The target is a Tachylectin 2 domain-containing protein from Pelobates.

Target sequence: MAPIHTLRVSPLRGVFAADPGSCYITDTLLFAVNGNVARVGLPPNDPLDGFDARSKTVGKLNHVSKFAFNPEGVLFAVHSTELFAGAMPSDPNLDWFSNAKRVGKTNWDGLKFLFFDPNGILYAVTKKGEFYKGPASSSENVSWLYVQATKIGTGGWNEFDALFFDPKGILYAVTSDDKLVMRSPPTKPYDNWLGSSTTIGNGGWCILTHFMAFSPEFDLWCVDSKNGNIYKG

Starting minibinder: MSQEELQEIARETLKIVSKLLEKITDPELKDAAEETADFLIGILDGVVTVDENGKLIFTKEFYERRERSQRERRRRR

Here is the predicted structure of the unmutated complex.
Amino acid sequence: MAPIHTLRVSPLRGVFAADPGSCYITDTLLFAVNGNVARVGLPPNDPLDGFDARSKTVGKLNHVSKFAFNPEGVLFAVHSTELFAGAMPSDPNLDWFSNAKRVGKTNWDGLKFLFFDPNGILYAVTKKGEFYKGPASSSENVSWLYVQATKIGTGGWNEFDALFFDPKGILYAVTSDDKLVMRSPPTKPYDNWLGSSTTIGNGGWCILTHFMAFSPEFDLWCVDSKNGNIYKG
Amino acid sequence: MSQEELQEIARETLKIVSKLLEKITDPELKDAAEETADFLIGILDGVVTVDENGKLIFTKEFYERRERSQRERRRRR
């Protein structure tokens, strides 16, 4: 697959302000949250096109701290300590949390990363640096972290600036020293994942960590952490 | 008993309590089982700890969590 060769293409015009939430890419759509407002639209193709100009408001995710889509398009989003699941927002005037199913009650605000692999397995990194995977949480009565998930990392995972999968299930990370690395995900909590990973980029990556994801076509999409500009590689 | 030993017991107990919670229909028993699960989660989160003499130490955060859970249960009734 081509590297991020378009990283230096002019930033797209438009206000796509940095937001603690993440973006989701389908085959043809980009989902983004800014200021509690959720928007969906085609990824920009032209440096003069801003995402806001080409996107539609689809709902509100009031006070969302993290979100992710599973491969089937189900939205999972964190509000306060709680995790909710539901269909993609489709009413621009509605707070999505009002009709979503609560699928977790506690500790979901303790995560740094929340994301799915291509097979729908949920991965989470705690703010303390532990790394877990498991089936998507589906009941608030069962602690996902302690009962359903398997620990696959004991510490240090919160030191990465970004974690995400490509469409073949390879895990990518941006390190605190500005490198892009990749490897299959760890399977054991004491695996030396970083030491056995492949470095595929040595600089310029930390500025791009507001959002990083592969499209199904293996295009790497990135959002600049300072200005919200979108890049494709 | 160490914190690590306590947490291991709490994890195994939580698996059992979680299975029971899936089946309980009686509201009073469900509330009790949820409170038990909250306590076990508190141990696993380190907001309930054990000191050098084996005594349980409950933090301010544990009591705040319990109060929130009790308010939520009252609303459901």
């Amino acid at each position: 697959m081509a590297p991020i060769h378009t990283l230096r293409v002019s930033p797209l015009r438009g206000v796509f302000a940095a937001d603690p939430g993440s973006c989701y890419i389908t085959d043809t759509l980009l989902f983004a949250v800014n200021g509690n407002v959720a928007r969906v639209g085609l990824p920009p193709n032209d440096p003069l096109d801003g995402f806001d100009a080409r996107s539609k408001t689809v709902g509100k995710l009031n006070h969302v701290s993290k979100f992710a889509f599973n491969p089937e398009g189900v939205l999972f989003a964190v509000h306060s300590t709680e995790l909710f699941a539901g269909a993609m927002p489709s009413d621009p005037n509605l707070d999505w949390f009002s009709n979503a199913k609560r699928v977790g009650k506690t500790n979901w605000d303790g995560l740094k990363f929340l994301f799915f692999d291509p097979n729908g397995i949920l991965y989470a990194v705690t703010k303390k640096g532990e790394f877990y995977k498991g089936p998507a949480s589906s009941s608030e009565n069962v602690s996902w972290l302690y009962v359903q998930a398997t620990k696959i990392g004991t510490g240090g995972w919160n030191e990465f600036d970004a974690l995400f999968f490509d469409p073949k299930g390879i895990l990518y990370a941006v390190t605190s020293d500005d490198k892009l690395v990749m490897r299959s995900p760890p399977t054991k909590p004491y695996d030396n994942w970083l030491g056995s990973s492949t470095t595929i980029g040595n600089g310029g990556w930390c500025i791009l960590t507001h959002f990083m994801a592969f499209s199904p076509e293996f295009d790497l999409w990135c959002v600049d952490s300072k200005n919200g500009n979108i890049y494709k590689g | 008993m160490s914190q690590e030993e306590l947490q291991e017991i709490a994890r195994e107990t939580l698996k059992i309590v979680s299975k029971l919670l899936e089946k309980i229909t009686d509201p009073e028993l469900k509330d009790a089982a949820e409170e038990t699960a909250d306590f076990l989660i508190g141990i696993l989160d380190g907001v309930v700890t054990v000191d050098e003499n084996g005594k349980l130490i409950f933090t301010k955060e544990f009591y705040e969590r319990r109060e929130r859970s009790q308010r939520e249960r009252r609303r459901r009734r």

Every structure and every change in binding here comes from computation, not from measurement.

## Mutant 1: I41Q and L44W

We begin in the binder's second helix with I41Q and L44W, and the predicted effect is negative. One replacement adds polarity and the other bulk. Neither the start nor the mutant settles reliably on the target, so contacts cannot tell us why. The start remains the running best.

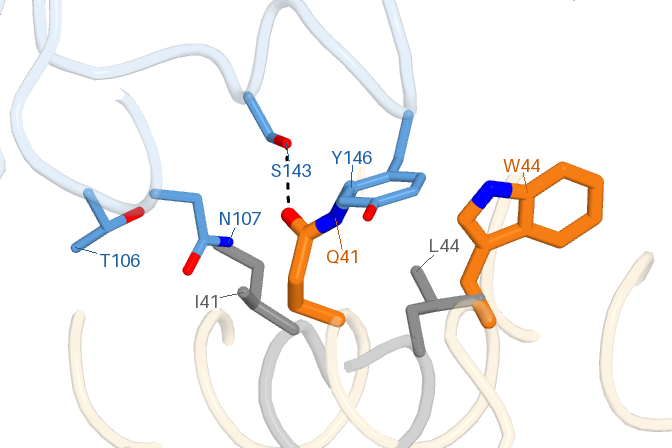
I41Q and L44W with target Thr106, Asn107, Ser143 and Tyr146; old side chains are gray, new ones orange and target residues blue. Throughout, dashed lines are the polar contacts of just the one model drawn; the text goes by what most predictions agree on, which may be fewer bonds.

## Mutant 2: R11D and L44F

With R11D in the first helix and L44F in the second, the modelled interaction gets weaker. We have reversed a charge and added an aromatic ring, but there is still no trustworthy placement to interpret. Both are dropped.

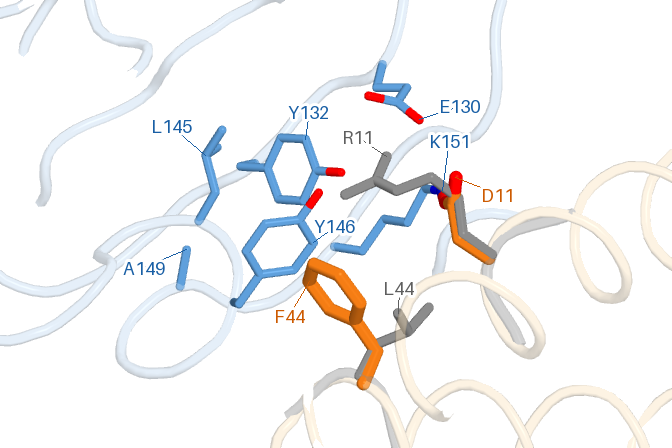
L44F and R11D, the old binder overlaid on the new pose, with target residues including Tyr132, Leu145 and Tyr146.

## Mutant 3: L14E and E34L

L14E and E34L together are predicted to diminish binding. The first helix gains an acid and the second loses one. The docking stays uncertain, leaving the result unexplained, and we keep the start.

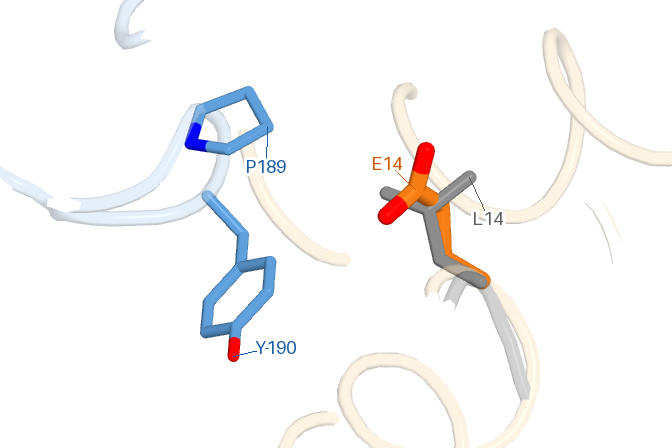
L14E, the old binder overlaid on the new pose, with target Pro189 and Tyr190.

## Mutant 4: T13I and R68K

Next come T13I in the first helix and R68K in the third, and the modelled interface improves. Now the binder has a credible position. Its Lys68 forms a salt bridge with Glu82 on a target strand, despite the target's positive Arg102 nearby. Ile13 makes no lasting contact, though it could favor the helix. We cannot divide the credit, and both enter the running best.

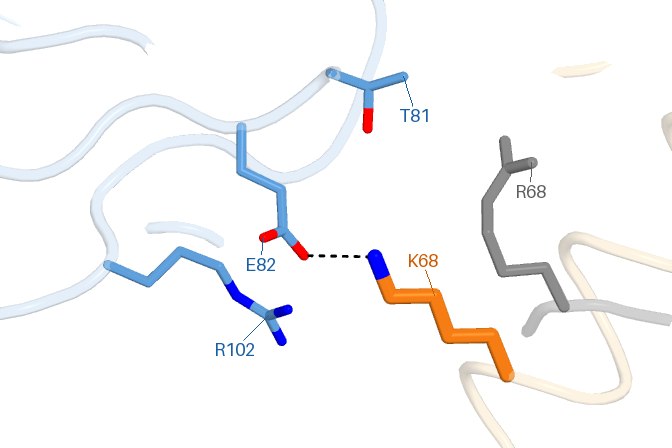
R68K with target Thr81, Glu82 and Arg102.

## Mutant 5: I41Y and D45W

I41Y and D45W, both in the second helix, are predicted to weaken binding sharply. Binder Ile41 rested against target Ser143, while Asp45 hydrogen-bonded to target Asn107 and Tyr146. With the replacements, the placement becomes unreliable. Large rings may crowd these target loops, and tryptophan cannot accept hydrogen bonds as aspartate does. We discard both.

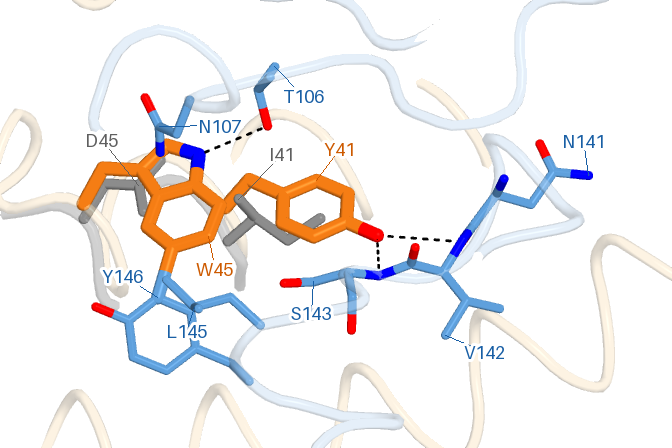
D45W and I41Y with target residues including Asn107, Ser143 and Tyr146.

## Mutant 6: S18T and G42A

For S18T and G42A, the predicted effect is positive. In the first helix, Thr18 lies against target Val142 and Val147 as serine did, and its extra methyl may suit those greasy neighbors. Position 42 stays off the target, but alanine generally stabilizes a helix better than glycine. Both are carried forward.

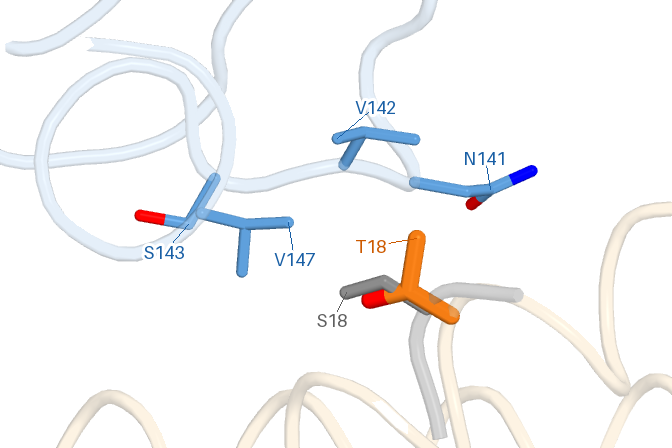
S18T with target Asn141, Val142, Ser143 and Val147.

## Mutant 7: L21K and G46E

Now take L21K in the first helix and G46E in a loop: the modelled interaction gets much stronger. Leu21 only grazed target Asn141, whereas Lys21 hydrogen-bonds to its backbone. Gly46 had no stable partner, whereas Glu46 forms a salt bridge with target Lys128. Binder Asp45 also nestles against target Asn107. Either new polar link could be responsible, and this becomes the running best.

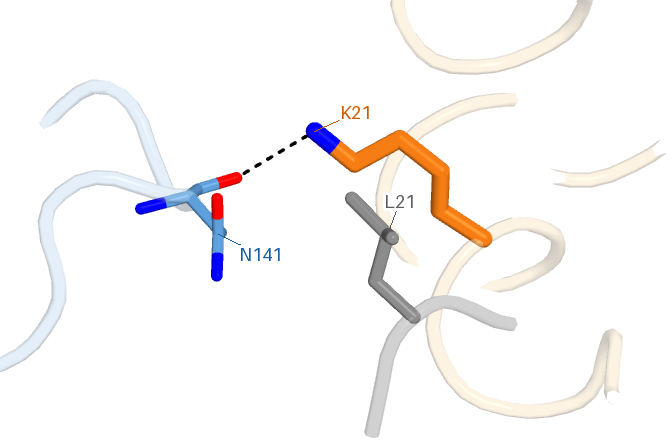
L21K with target Asn141.

## Mutant 8: K15R and D45A

With K15R and D45A, the modelled interface deteriorates badly. Binder Lys15, in the first helix, only brushed target Tyr146 and Val147, but Asp45 both touched and hydrogen-bonded to Asn107 and Tyr146. The mutant has no dependable placement. Losing the carboxylate is the likelier cause, although arginine may contribute. Neither is kept.

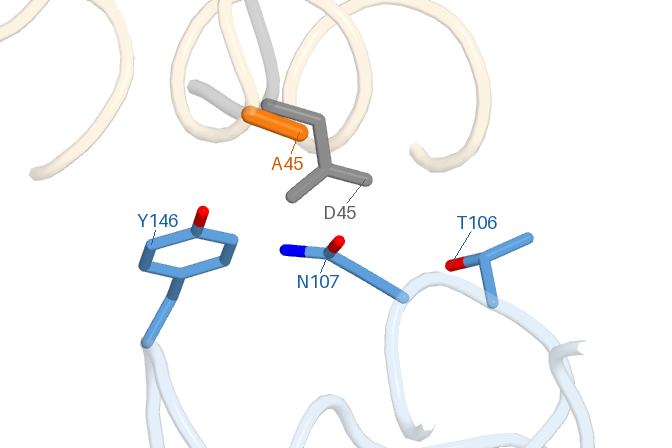
D45A, the mutant overlaid on the earlier design's pose, with target Thr106, Asn107 and Tyr146.

## Mutant 9: R65E and K68I

In the third helix, R65E and K68I are predicted to diminish binding greatly. Binder Arg65 leaned on target Thr106, and Lys68 paired with target Glu82. Glutamate is shorter than arginine and opposite in charge, and isoleucine cannot make a salt bridge. This may explain why the docking turns uncertain, and we drop the pair.

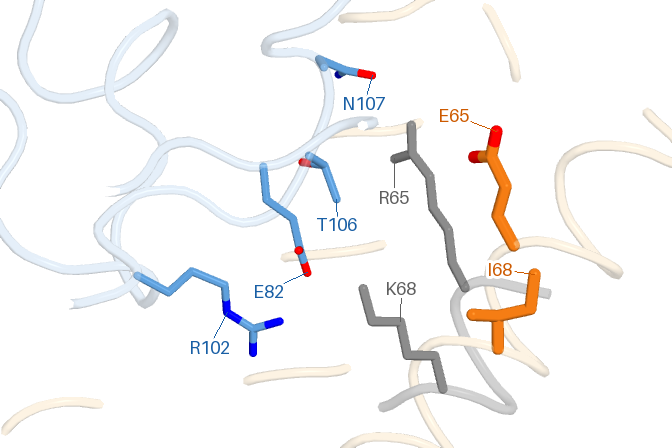
K68I and R65E with target Glu82, Arg102, Thr106 and Asn107.

## Mutant 10: E46Q and R65F

For E46Q and R65F, the predicted effect is strongly negative. Phe65 preserves the contact with target Thr106, but neutral Gln46 merely skims target Lys128. Elsewhere, binder Asp45 no longer presses against target Tyr146, and Lys68 is no longer near target Arg102. The broken salt bridge is a plausible cause, and the running best stands.

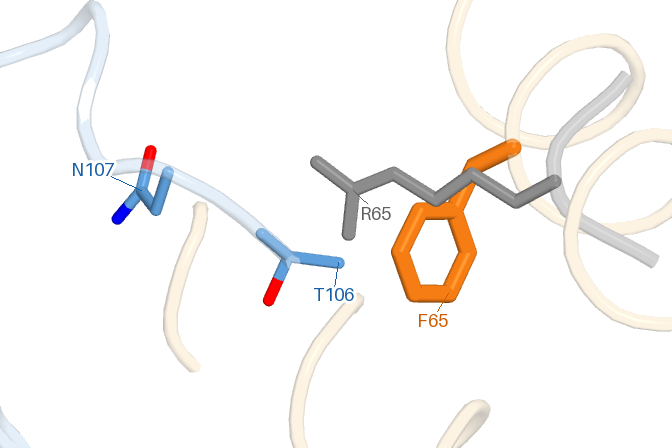
R65F with target Thr106 and Asn107.

## Mutant 11: L44M and E46Y

The modelled interaction gets weaker with L44M and E46Y. Like leucine, binder Met44 sits against target Tyr146 and hydrogen-bonds to it through its own backbone. Tyr46, however, hardly reaches target Lys128, and binder Arg11 stops resting on Tyr146. Suspicion again falls on the missing negative charge. We keep neither.

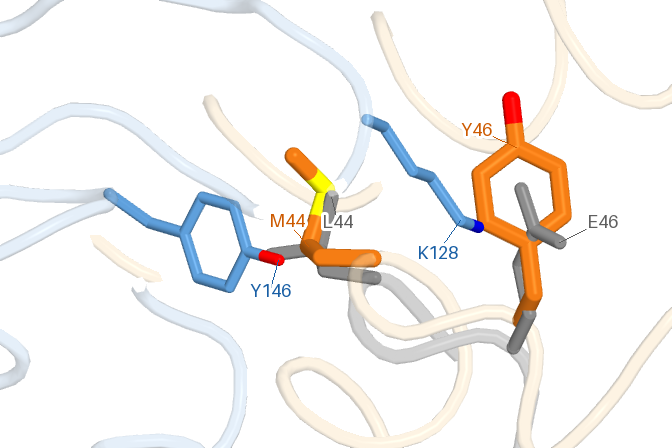
L44M and E46Y with target Lys128 and Tyr146.

## Mutant 12: L44H and R65T

L44H and R65T are predicted to weaken binding considerably. Binder Leu44 lay against target Tyr146 and Arg65 against Thr106, but the mutant cannot be placed with confidence. Histidine may be too polar for the first contact, and threonine too short for the second. Both are set aside.

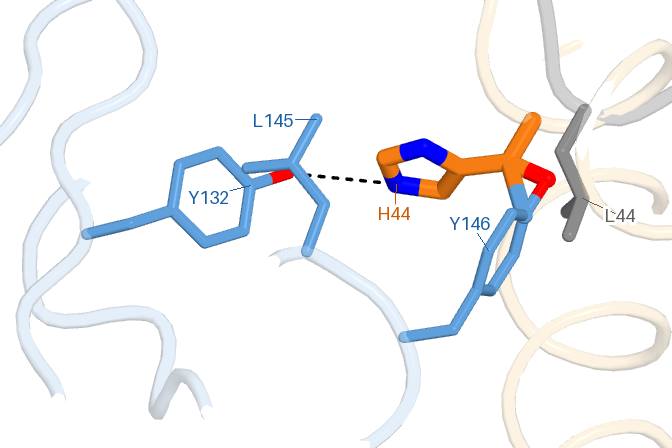
L44H with target Tyr132, Leu145 and Tyr146.

## Mutant 13: T18S and E46G

T18S and E46G restore the starting residues at these positions, and the modelled interface deteriorates markedly. Binder Thr18 was touching target Val142; Ser18 just brushes Val147. Gly46 gives up the salt bridge to target Lys128. This fits the earlier gains without separating the two contributions, and threonine and glutamate stay.

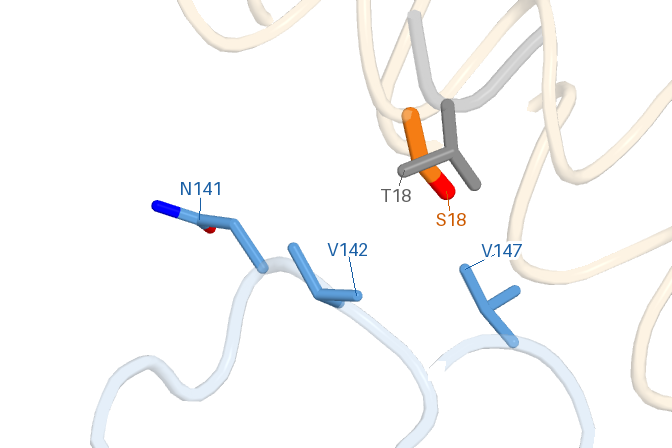
T18S with target Asn141, Val142 and Val147.

## Mutant 14: L44V and K68N

With L44V and K68N, the modelled interaction gets far weaker. Both side chains shorten, and no reliable arrangement emerges. Valine may fall short of target Tyr146, where leucine fitted, while asparagine lacks the charge that paired lysine with target Glu82. The running best is unchanged.

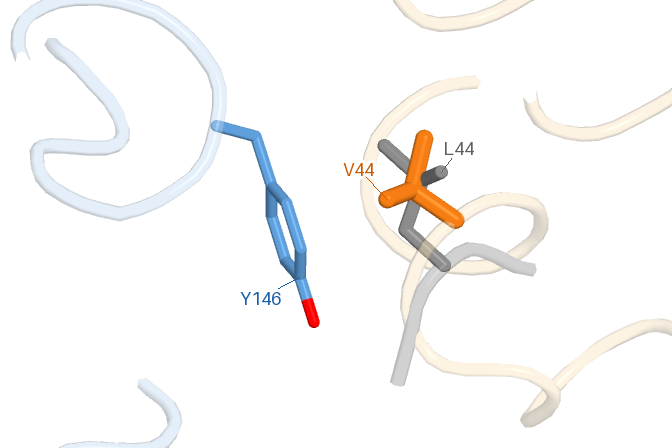
L44V with target Tyr146.

## Mutant 15: R65L and K68Q

R65L and K68Q have a large negative predicted effect. Binder Leu65 loses arginine's contact with target Thr106, and Gln68 only grazes target Glu82, with no salt bridge. The third helix seems to loosen its hold, so neither replacement goes forward.

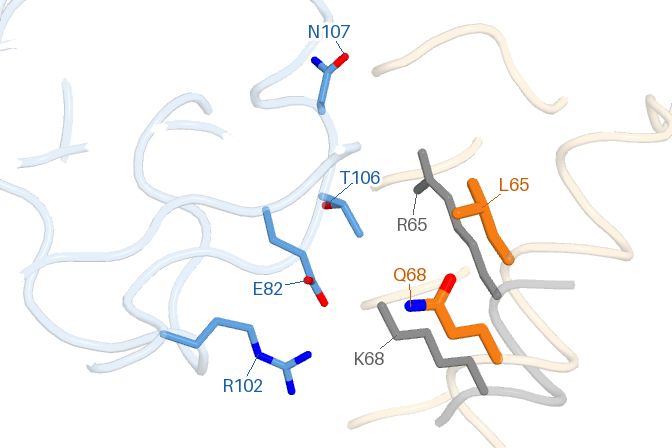
K68Q and R65L with target Glu82, Arg102, Thr106 and Asn107.

## Mutant 16: D38N and L44F

Back in the second helix, D38N and L44F are predicted to diminish binding severely. Binder Asp38 formed a salt bridge with target Lys105, which neutral asparagine cannot reproduce. Phenylalanine may also fit against target Tyr146 less well than leucine. With the mutant's placement in doubt, these remain inferences. We discard both.

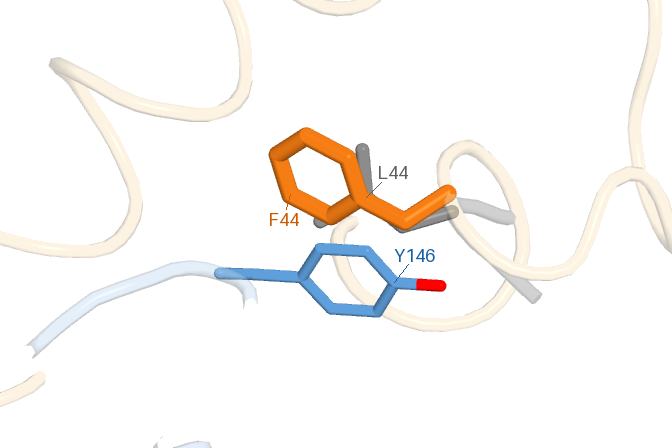
L44F with target Tyr146.

## Mutant 17: R11Q and E52K

R11Q and E52K are predicted to boost binding. Binder Gln11 retains arginine's hydrogen bond to the backbone of target Tyr146 but no longer lies against that residue. Position 52, in a loop, has no persistent target contact before or after. The contacts do not explain the gain, but both join the running best.

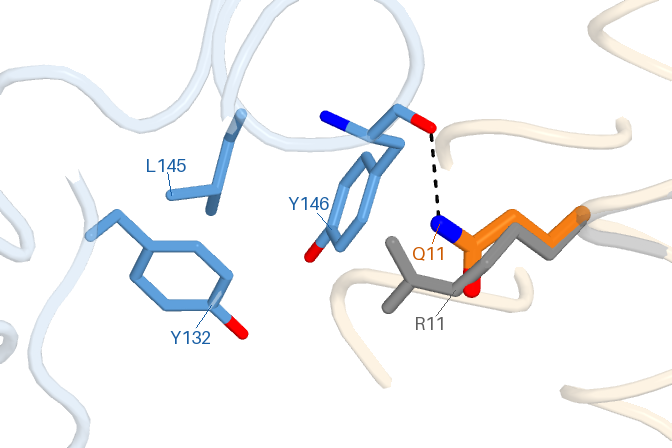
R11Q with target Tyr132, Leu145 and Tyr146.

## Mutant 18: E22Q and I41V

E22Q and I41V leave predicted binding essentially unchanged. In the first helix, Gln22 skims target Val142 just as glutamate did. Val41 trades isoleucine's contact with target Ser143 for glancing ones with Thr106, Ser143 and Tyr146. These conservative replacements seem tolerated, but are not adopted.

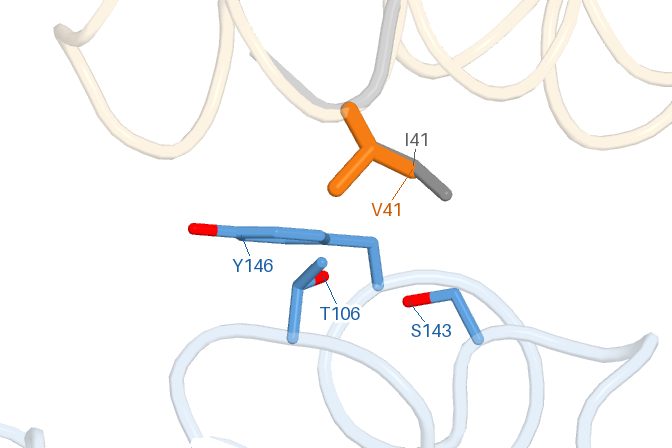
I41V with target Thr106, Ser143 and Tyr146.

## What the predictions favor

The overall best is mutant 17, which carries R11Q, T13I, S18T, L21K, G42A, G46E, E52K and R68K. It has a confidently modelled interface and is predicted to bind much more strongly than the start.

Final sequence: MSQEELQEIAQEILKIVTKLKEKITDPELKDAAEETADFLIAILDEVVTVDKNGKLIFTKEFYERREKSQRERRRRR

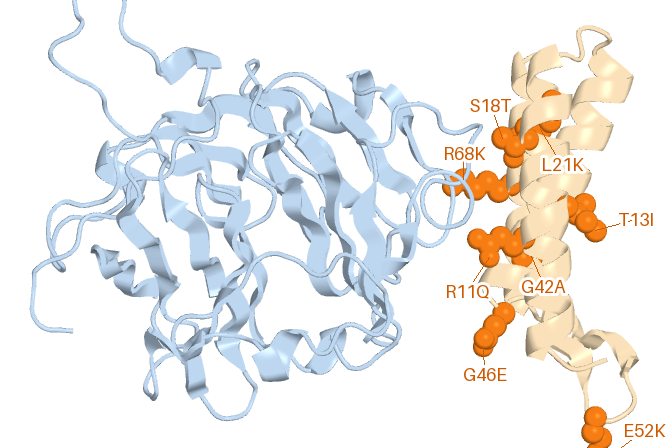
The final complex, with the target pale blue, the binder pale orange and side chains that differ from the start as orange spheres.

Because replacements came in pairs, each single-position preference is an inference. The predictions favor complementary charges: binder Asp38 facing target Lys105, Glu46 facing Lys128, and Lys68 facing Glu82. Binder Glu72 also pairs with target Arg102, though it sits near Glu82 and was never varied.

Around target Tyr146, they favor a flexible aliphatic side chain such as Leu44, the hydrogen-bonding carboxylate of Asp45, and a donor such as Gln11 to meet the target backbone. Along the same target loop, binder Leu14 and Lys15 rest on Val147, Thr18 on Val142 and Ile41 on Ser143, while Lys21 reaches the backbone of Asn141. A long side chain, Arg65, suits target Thr106.

The changes to avoid, by these predictions, are removing the charge at binder positions 38, 45, 46 or 68, putting aromatic rings at 41, 44 or 45, and shortening the side chains at 18, 44 or 65.